Refining a nanobody against a thioesterase domain-containing protein

The target was a thioesterase domain-containing protein from Alphaproteobacteria.

Target sequence: MTELSVTHPVVTRVAPAELGGPGAPLAEHCSAVAIAALREAVGAGFRMTSLALDVASHPLEDADVELTARIDKRARSIVFASVEARSGMRMVFSAQGLFSAASS

Starting nanobody: QVQLVESGGGLVQAGGSLRLSCTASGRTISDYAVAWFRQAPGKEREFLATVSALSGFPYYMDSVKGRFTISRDKGKNTVYLQMDSLKPEDTAVYYCTAFKPFNPEEDYWGQGTQVTVSS

Backbone model:
């Protein structure tokens, strides 16, 4: 199935402390933030079945981090979604989630 | 631009095996997610299996789990679908798709390869 994948990204902002700052971002904090952003973008009716997360090793800047989440591909029983967290041009974390339909 | 070509389809007896290949040209797809779908006559296209862009960890729908295996050969810019214990119900056109996270314009499909499983 080919669906038109023009998506409206969900953009939010989080303080560095929410990602484990000051200092380098912490995977446990970034994963919680990533999961929340992905679930919001995907919506109800789907259960996350996998998550891949890559977290930067650089110290966080003292500035809000912008999260952008989007649907990469949607089919009836499966949704692929991604989220990136950026401080300016610098990647803080990226994540990709796979979601399956709850009644599939 | 990426072009995907499926190969390896054909006619096989029930219980047999086939290995499908999805070879990309134009660019390396090692950082793309790759998925296999199939479509039987009169049915909607059905998701089967995927290998993620980031982790390489595979996921399978229950209907093929344990019988089908997805794998990636980065050196050949190719993703495989090993299909074992084939059933007549597996008869369909099989498609691979590759897409890059955050890049909705980088969503590619192959033309498909026919798999026919005779009883």
């Amino acid at each position: 199935m080919t669906e038109l994948s023009v998506t409206h990204p969900v953009v939010t902002r989080v303080a560095p402390a929410e990602l484990g700052g000051p200092g380098a971002p912490l995977a446990e904090h970034c994963s919680a933030v990533a999961i929340a952003a992905l679930r919001e973008a995907v919506g109800a009716g789907f259960r996350m079945t996998s998550l891949a997360l890559d977290v930067a090793s650089h110290p966080l800047e003292d500035a809000d981090v912008e999260l952008t989440a989007r649907i990469d591909k949607r089919a009836r029983s499966i949704v692929f979604a991604s989220v990136e967290a950026r401080s300016g041009m610098r990647m803080v974390f990226s994540a990709q989630g796979l979601f399956s339909a709850a009644s599939s | 631009q990426v072009q995907l070509v499926e190969s390896g389809g054909g006619l096989v007896q029930a219980g047999g095996s086939l290995r499908l290949s999805c070879t990309a040209s134009g660019r390396t797809i090692s950082d793309y997610a790759v998925a296999w779908f199939r479509q039987a006559p009169g049915k909607e296209r059905e998701f089967l299996a995927t290998v993620s862009a980031l982790s390489g960890f595979p996921y399978y729908m229950d209907s093929v789990k344990g019988r089908f295996t997805i794998s990636r050969d980065k050196g050949k810019n190719t993703v495989y679908l090993q299909m074992d214990s084939l059933k007549p119900e597996d008869t369909a056109v099989y498609y691979c798709t590759a897409f890059k996270p955050f890049n909705p314009e980088e969503d590619y499909w192959g033309q498909g390869t026919q798999v026919t499983v005779s009883s």

All structures and binding outcomes described here were predicted by computer rather than measured.

1. F99Y made the modelled interaction much weaker. F99, in the nanobody's CDR3 loop, had rested against target D72, K73 and F80. Tyrosine adds only a hydroxyl, which may have lacked room or a polar partner, but the variant could not be placed reliably. The starting sequence remained the working design.

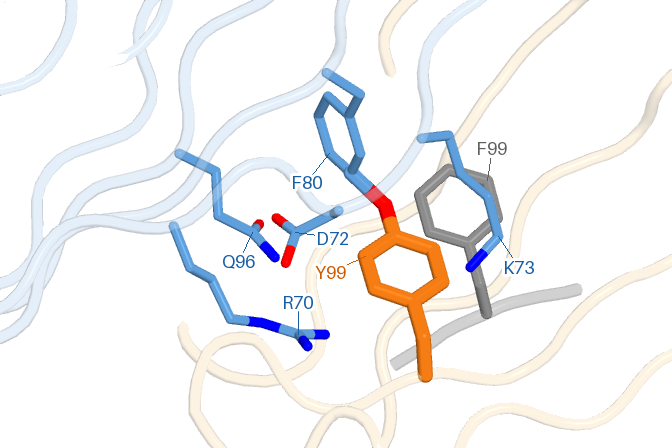
F99Y, with the old side chain in gray, the new one in orange, and target R70, D72, K73, F80 and Q96 in blue. Here and below, any dashes link polar atoms that lie close in one sampled model; some don't hold up in repeat predictions, and the text doesn't count them.

2. T97E was expected to hurt badly and was discarded. T97, at the base of CDR3, had hydrogen-bonded to target K73. Glutamate can pair with lysine, yet no dependable binding arrangement emerged, suggesting that the longer side chain did not fit where threonine had.

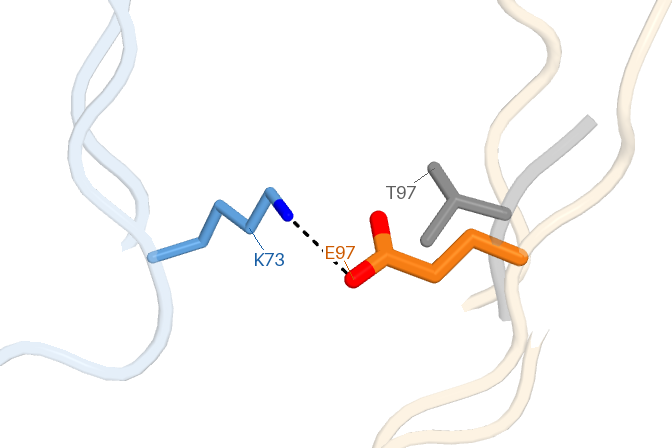
T97E beside target K73.

3. L54G left the modelled interaction essentially unchanged. This CDR2 leucine had touched target A52 and Q96, whereas glycine made no lasting contact. Those contacts apparently contributed little, and with nothing gained, the working design kept leucine.

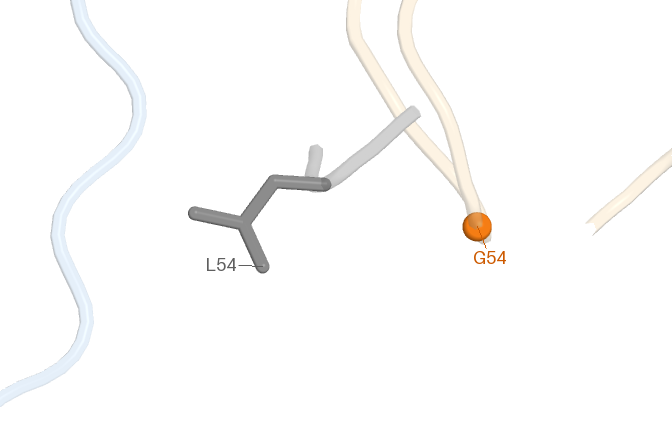
L54G, with the old binder laid onto the new pose and no target residue near enough to draw.

4. With D107Y, the modelled interaction became far weaker. D107 in CDR3 had formed a salt bridge with target K73, and the variant had no trustworthy pose. A bulky, neutral ring probably could not stand in for that charge pair, so aspartate stayed.

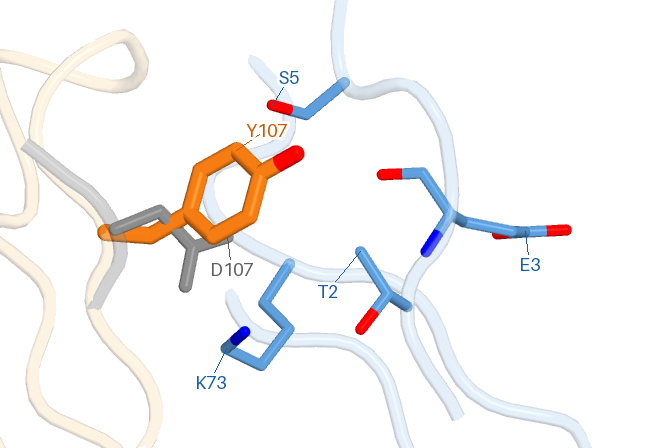
D107Y laid onto the earlier pose, near target T2, E3, S5 and K73.

5. T97Y also weakened the modelled interaction sharply and was dropped. Threonine's hydrogen bond to target K73 gave way to an uncertain binding arrangement. Glutamate and tyrosine differ in charge but are both larger than threonine, making limited space a plausible explanation for both results.

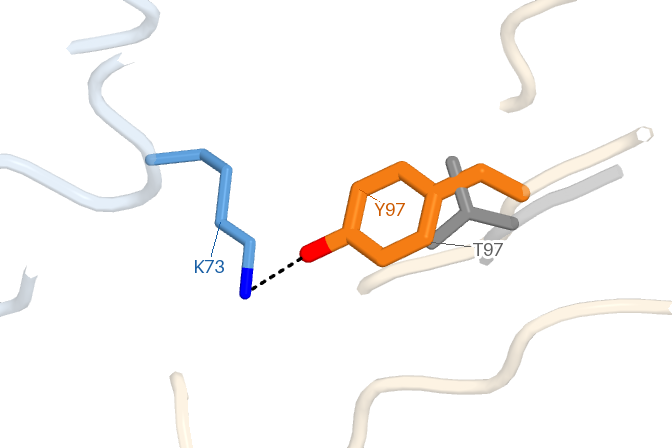
T97Y beside target K73.

6. F99W made the modelled interaction stronger and entered the working design. Tryptophan lay against the same target residues, D72, K73 and F80, while binder F102 gained a backbone hydrogen bond to target S82. The broader ring may have covered this patch more fully. Set beside F99Y, this suggested that the hydroxyl's placement, rather than bulk alone, had been the obstacle.

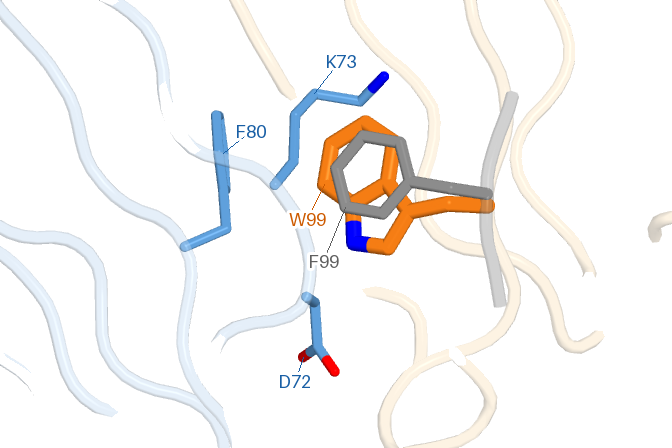
F99W with target D72, K73 and F80.

7. F102K, in CDR3, was expected to hurt and was not kept. Phenylalanine had spanned target T68, R70, S82, V83 and E84. Lysine still touched R70 and E84 and formed a salt bridge with the latter, while binder S52 gained a hydrogen bond to target Q96. The backbone hydrogen bond to target D72 survived, but the one to S82 disappeared. That loss and the reduced packing seemingly outweighed the gains.

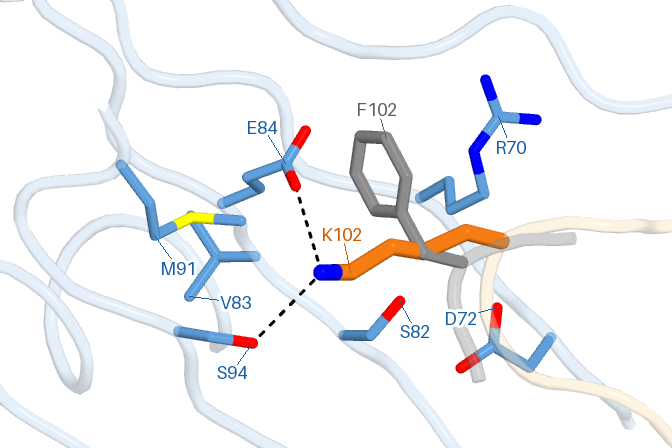
F102K among target R70, D72, S82, V83 and E84.

8. A stronger modelled interaction followed from F102N, which was carried forward. Asparagine preserved phenylalanine's contacts with target R70 and E84 and its backbone hydrogen bonds to D72 and S82. It gave up the other packing but added hydrogen bonds to the target backbone at T68 and S82, and to the S82 side chain. A short amide can both donate and accept hydrogen bonds, which likely suited these strands better than a ring or a long lysine.

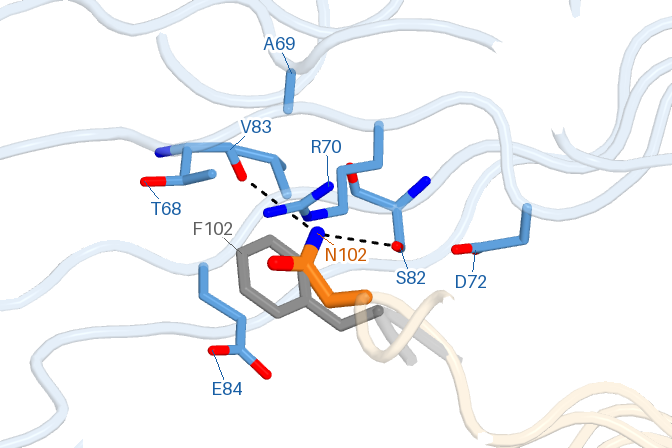
F102N among target T68, A69, R70, D72, S82, V83 and E84.

9. P101F weakened the modelled interaction greatly, so this CDR3 proline stayed. Proline had leaned on target Q96, and phenylalanine also reached D72, F80, A81 and S82. Binder N102 gained hydrogen bonds to target R70 and E84 but lost its bond to the T68 backbone, and binder L54 lost contact with target L53 and D54. Proline's rigidity may have held the loop in a shape worth more than the added contacts.

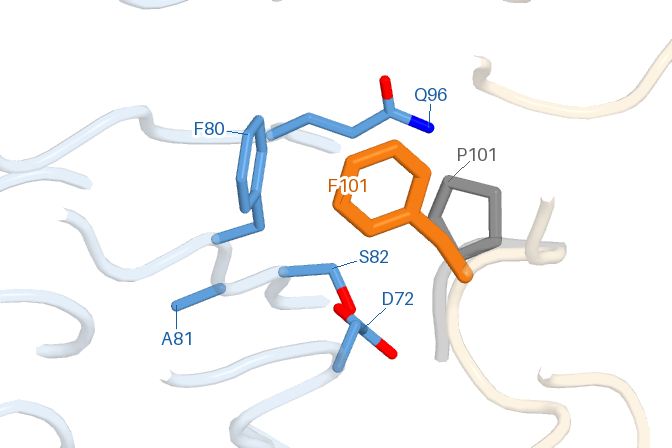
P101F with target D72, F80, A81, S82 and Q96.

10. A53G was expected neither to help nor to hurt, and was not adopted. The CDR2 alanine had only grazed target Q96, and glycine made no consistent contact, so there was probably little to lose.

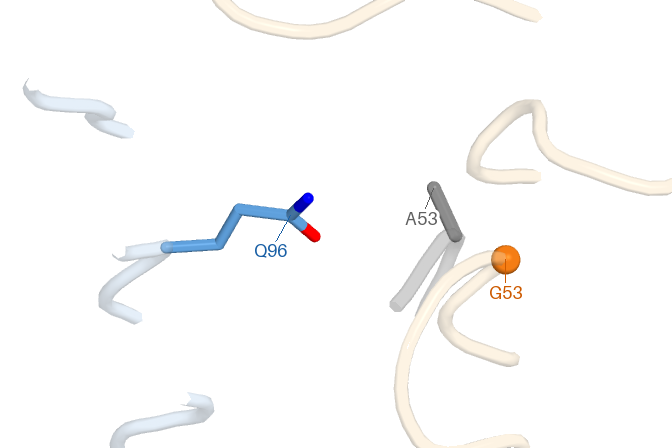
A53G near target Q96.

11. F57I+N103D strengthened the modelled interaction, and both replacements joined the working design. Position 57 in CDR2 made no stable target contact before or after. In CDR3, N103 had brushed target D72 and E84, while D103 brushed only D72. These contacts did not explain the gain, and neither replacement was tried alone.

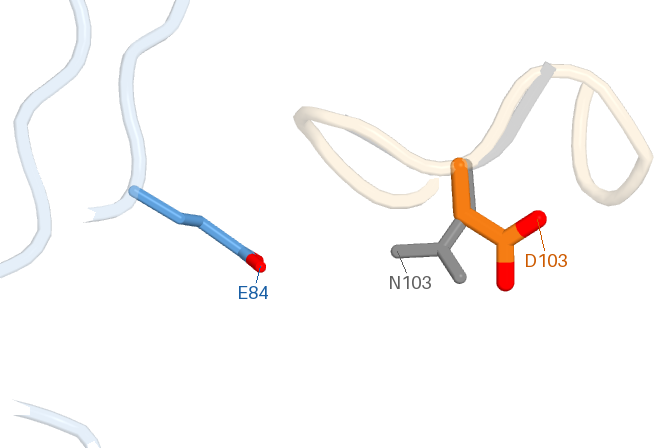
N103D near target E84.

12. The reversion W99F made the modelled interaction weaker, and tryptophan was retained. Both rings met target D72, K73 and F80. Binder Y59 gained a contact with target T49, and binder N102 a hydrogen bond to target R70, but these did not compensate. As in step 6, the larger ring appeared to fit better.

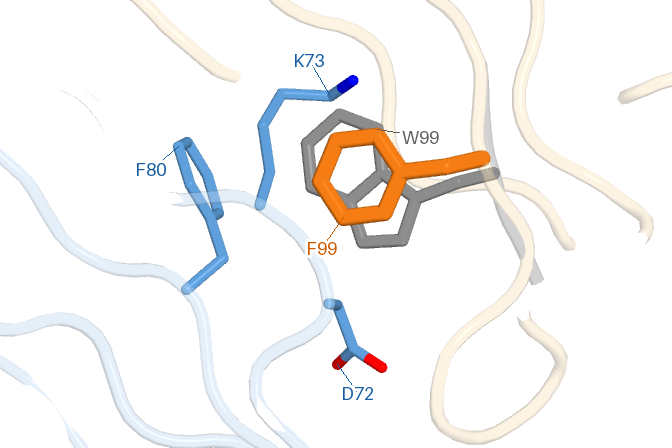
W99F with target D72, K73 and F80.

13. D107E was expected to hurt severely and was rejected. The salt bridge to target K73 vanished, leaving glutamate in marginal contact with target G45. The pose shifted, and binder Y59 came off target I78. Since glutamate keeps the charge and adds just one methylene, the salt bridge seemed to depend on precise reach.

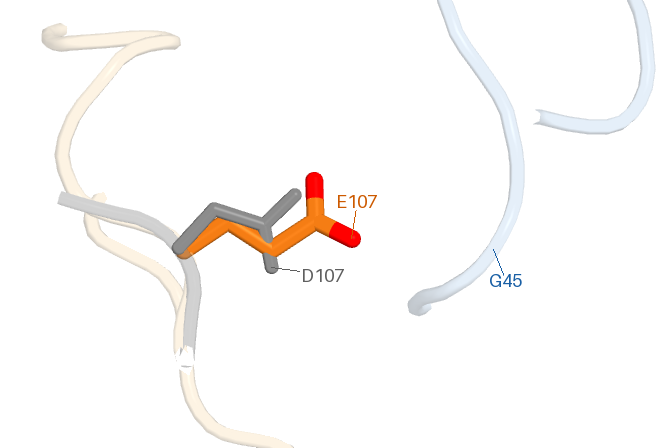
D107E near target G45, with the old binder laid onto the new pose.

14. D107W left the modelled interaction much weaker and was set aside. Tryptophan cannot reproduce aspartate's salt bridge to target K73, and no convincing pose was found. All three replacements tried here pointed to a need for both a negative charge and a short side chain.

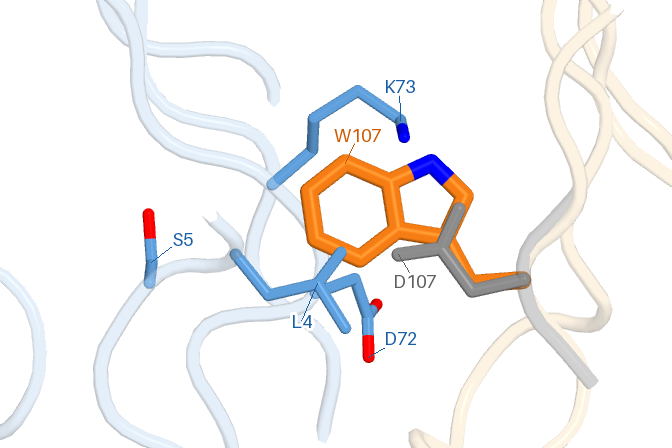
D107W laid onto the earlier pose, near target L4, S5, D72 and K73.

15. The modelled interaction got weaker with P104K, so proline remained. This CDR3 residue had sat against target R70, which lysine scarcely touched, and binder Y59 traded target I78 for T49. A positive charge near arginine, a looser loop, or both could have been responsible.

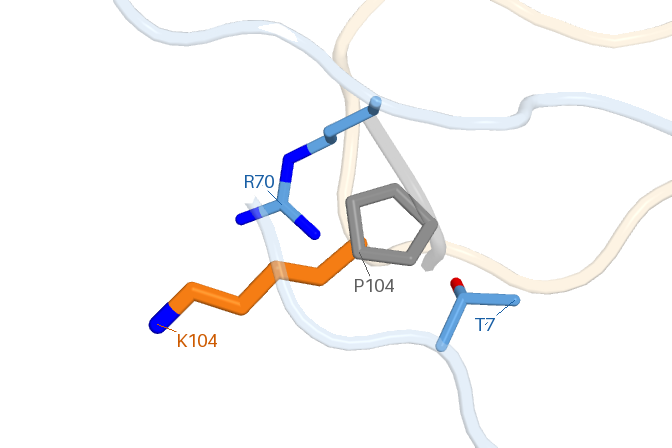
P104K near target T7 and R70.

16. W99F+N102F, a double reversion, was expected to hurt greatly and was not kept. Position 99 retained its neighbours, but F102 exchanged asparagine's side-chain hydrogen bonds to target T68 and S82 for packing. Framework F37 lost contact with target K73, while binder Y59 gained target T49. The setback exceeded that of W99F alone, supporting a contribution from N102 itself.

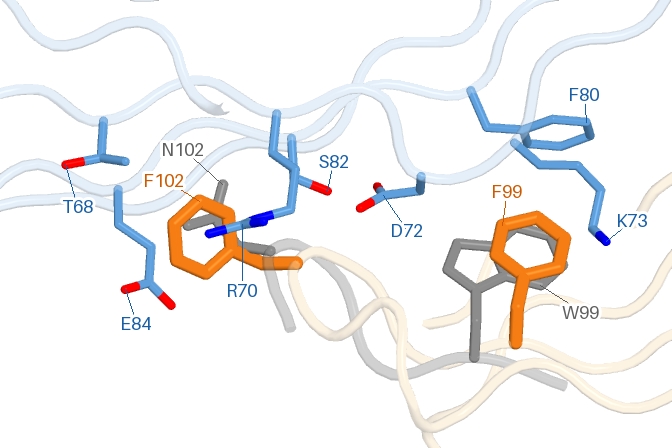
W99F+N102F with target T68, R70, D72, K73, F80, S82 and E84.

The best design came from step 11 and carried F57I+F99W+F102N+N103D. Its modelled interaction was far stronger than the starting nanobody's, and its interface was predicted with moderate confidence.

Final sequence: QVQLVESGGGLVQAGGSLRLSCTASGRTISDYAVAWFRQAPGKEREFLATVSALSGIPYYMDSVKGRFTISRDKGKNTVYLQMDSLKPEDTAVYYCTAWKPNDPEEDYWGQGTQVTVSS

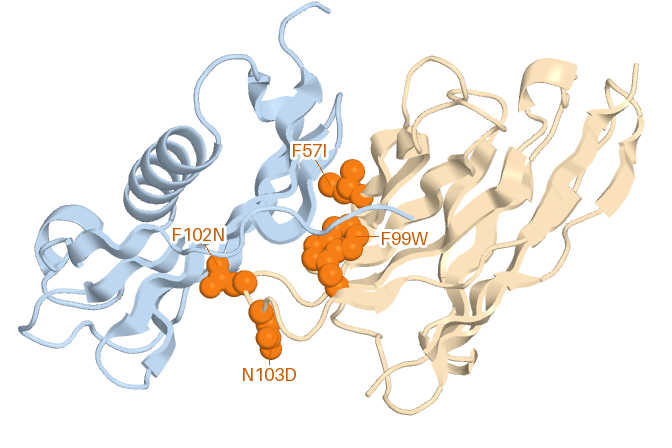
The final complex, with the target in pale blue, the binder in pale orange and the changed side chains as orange spheres.

The predictions favored a binder that surrounded target K73 with a small hydrogen-bonding threonine at 97, a broad tryptophan at 99 and a short, negative aspartate at 107, joined by framework F37 and W109. They also favored asparagine at 102 to hydrogen-bond with the target strands, and prolines at 101 and 104 against target Q96 and R70. Binder I57 and D103 were supported only as a pair.

Binder F47, T50 and Y59 covered the hydrophobic patch of target I78, F80 and L98, and binder E44 paired with target R76, though none of these was varied. Positions 53 and 54 each tolerated glycine. The predictions argued against larger residues at 97 or 107, even with a complementary charge, and against tyrosine at 99, phenylalanine at 101 and lysine at 102 or 104.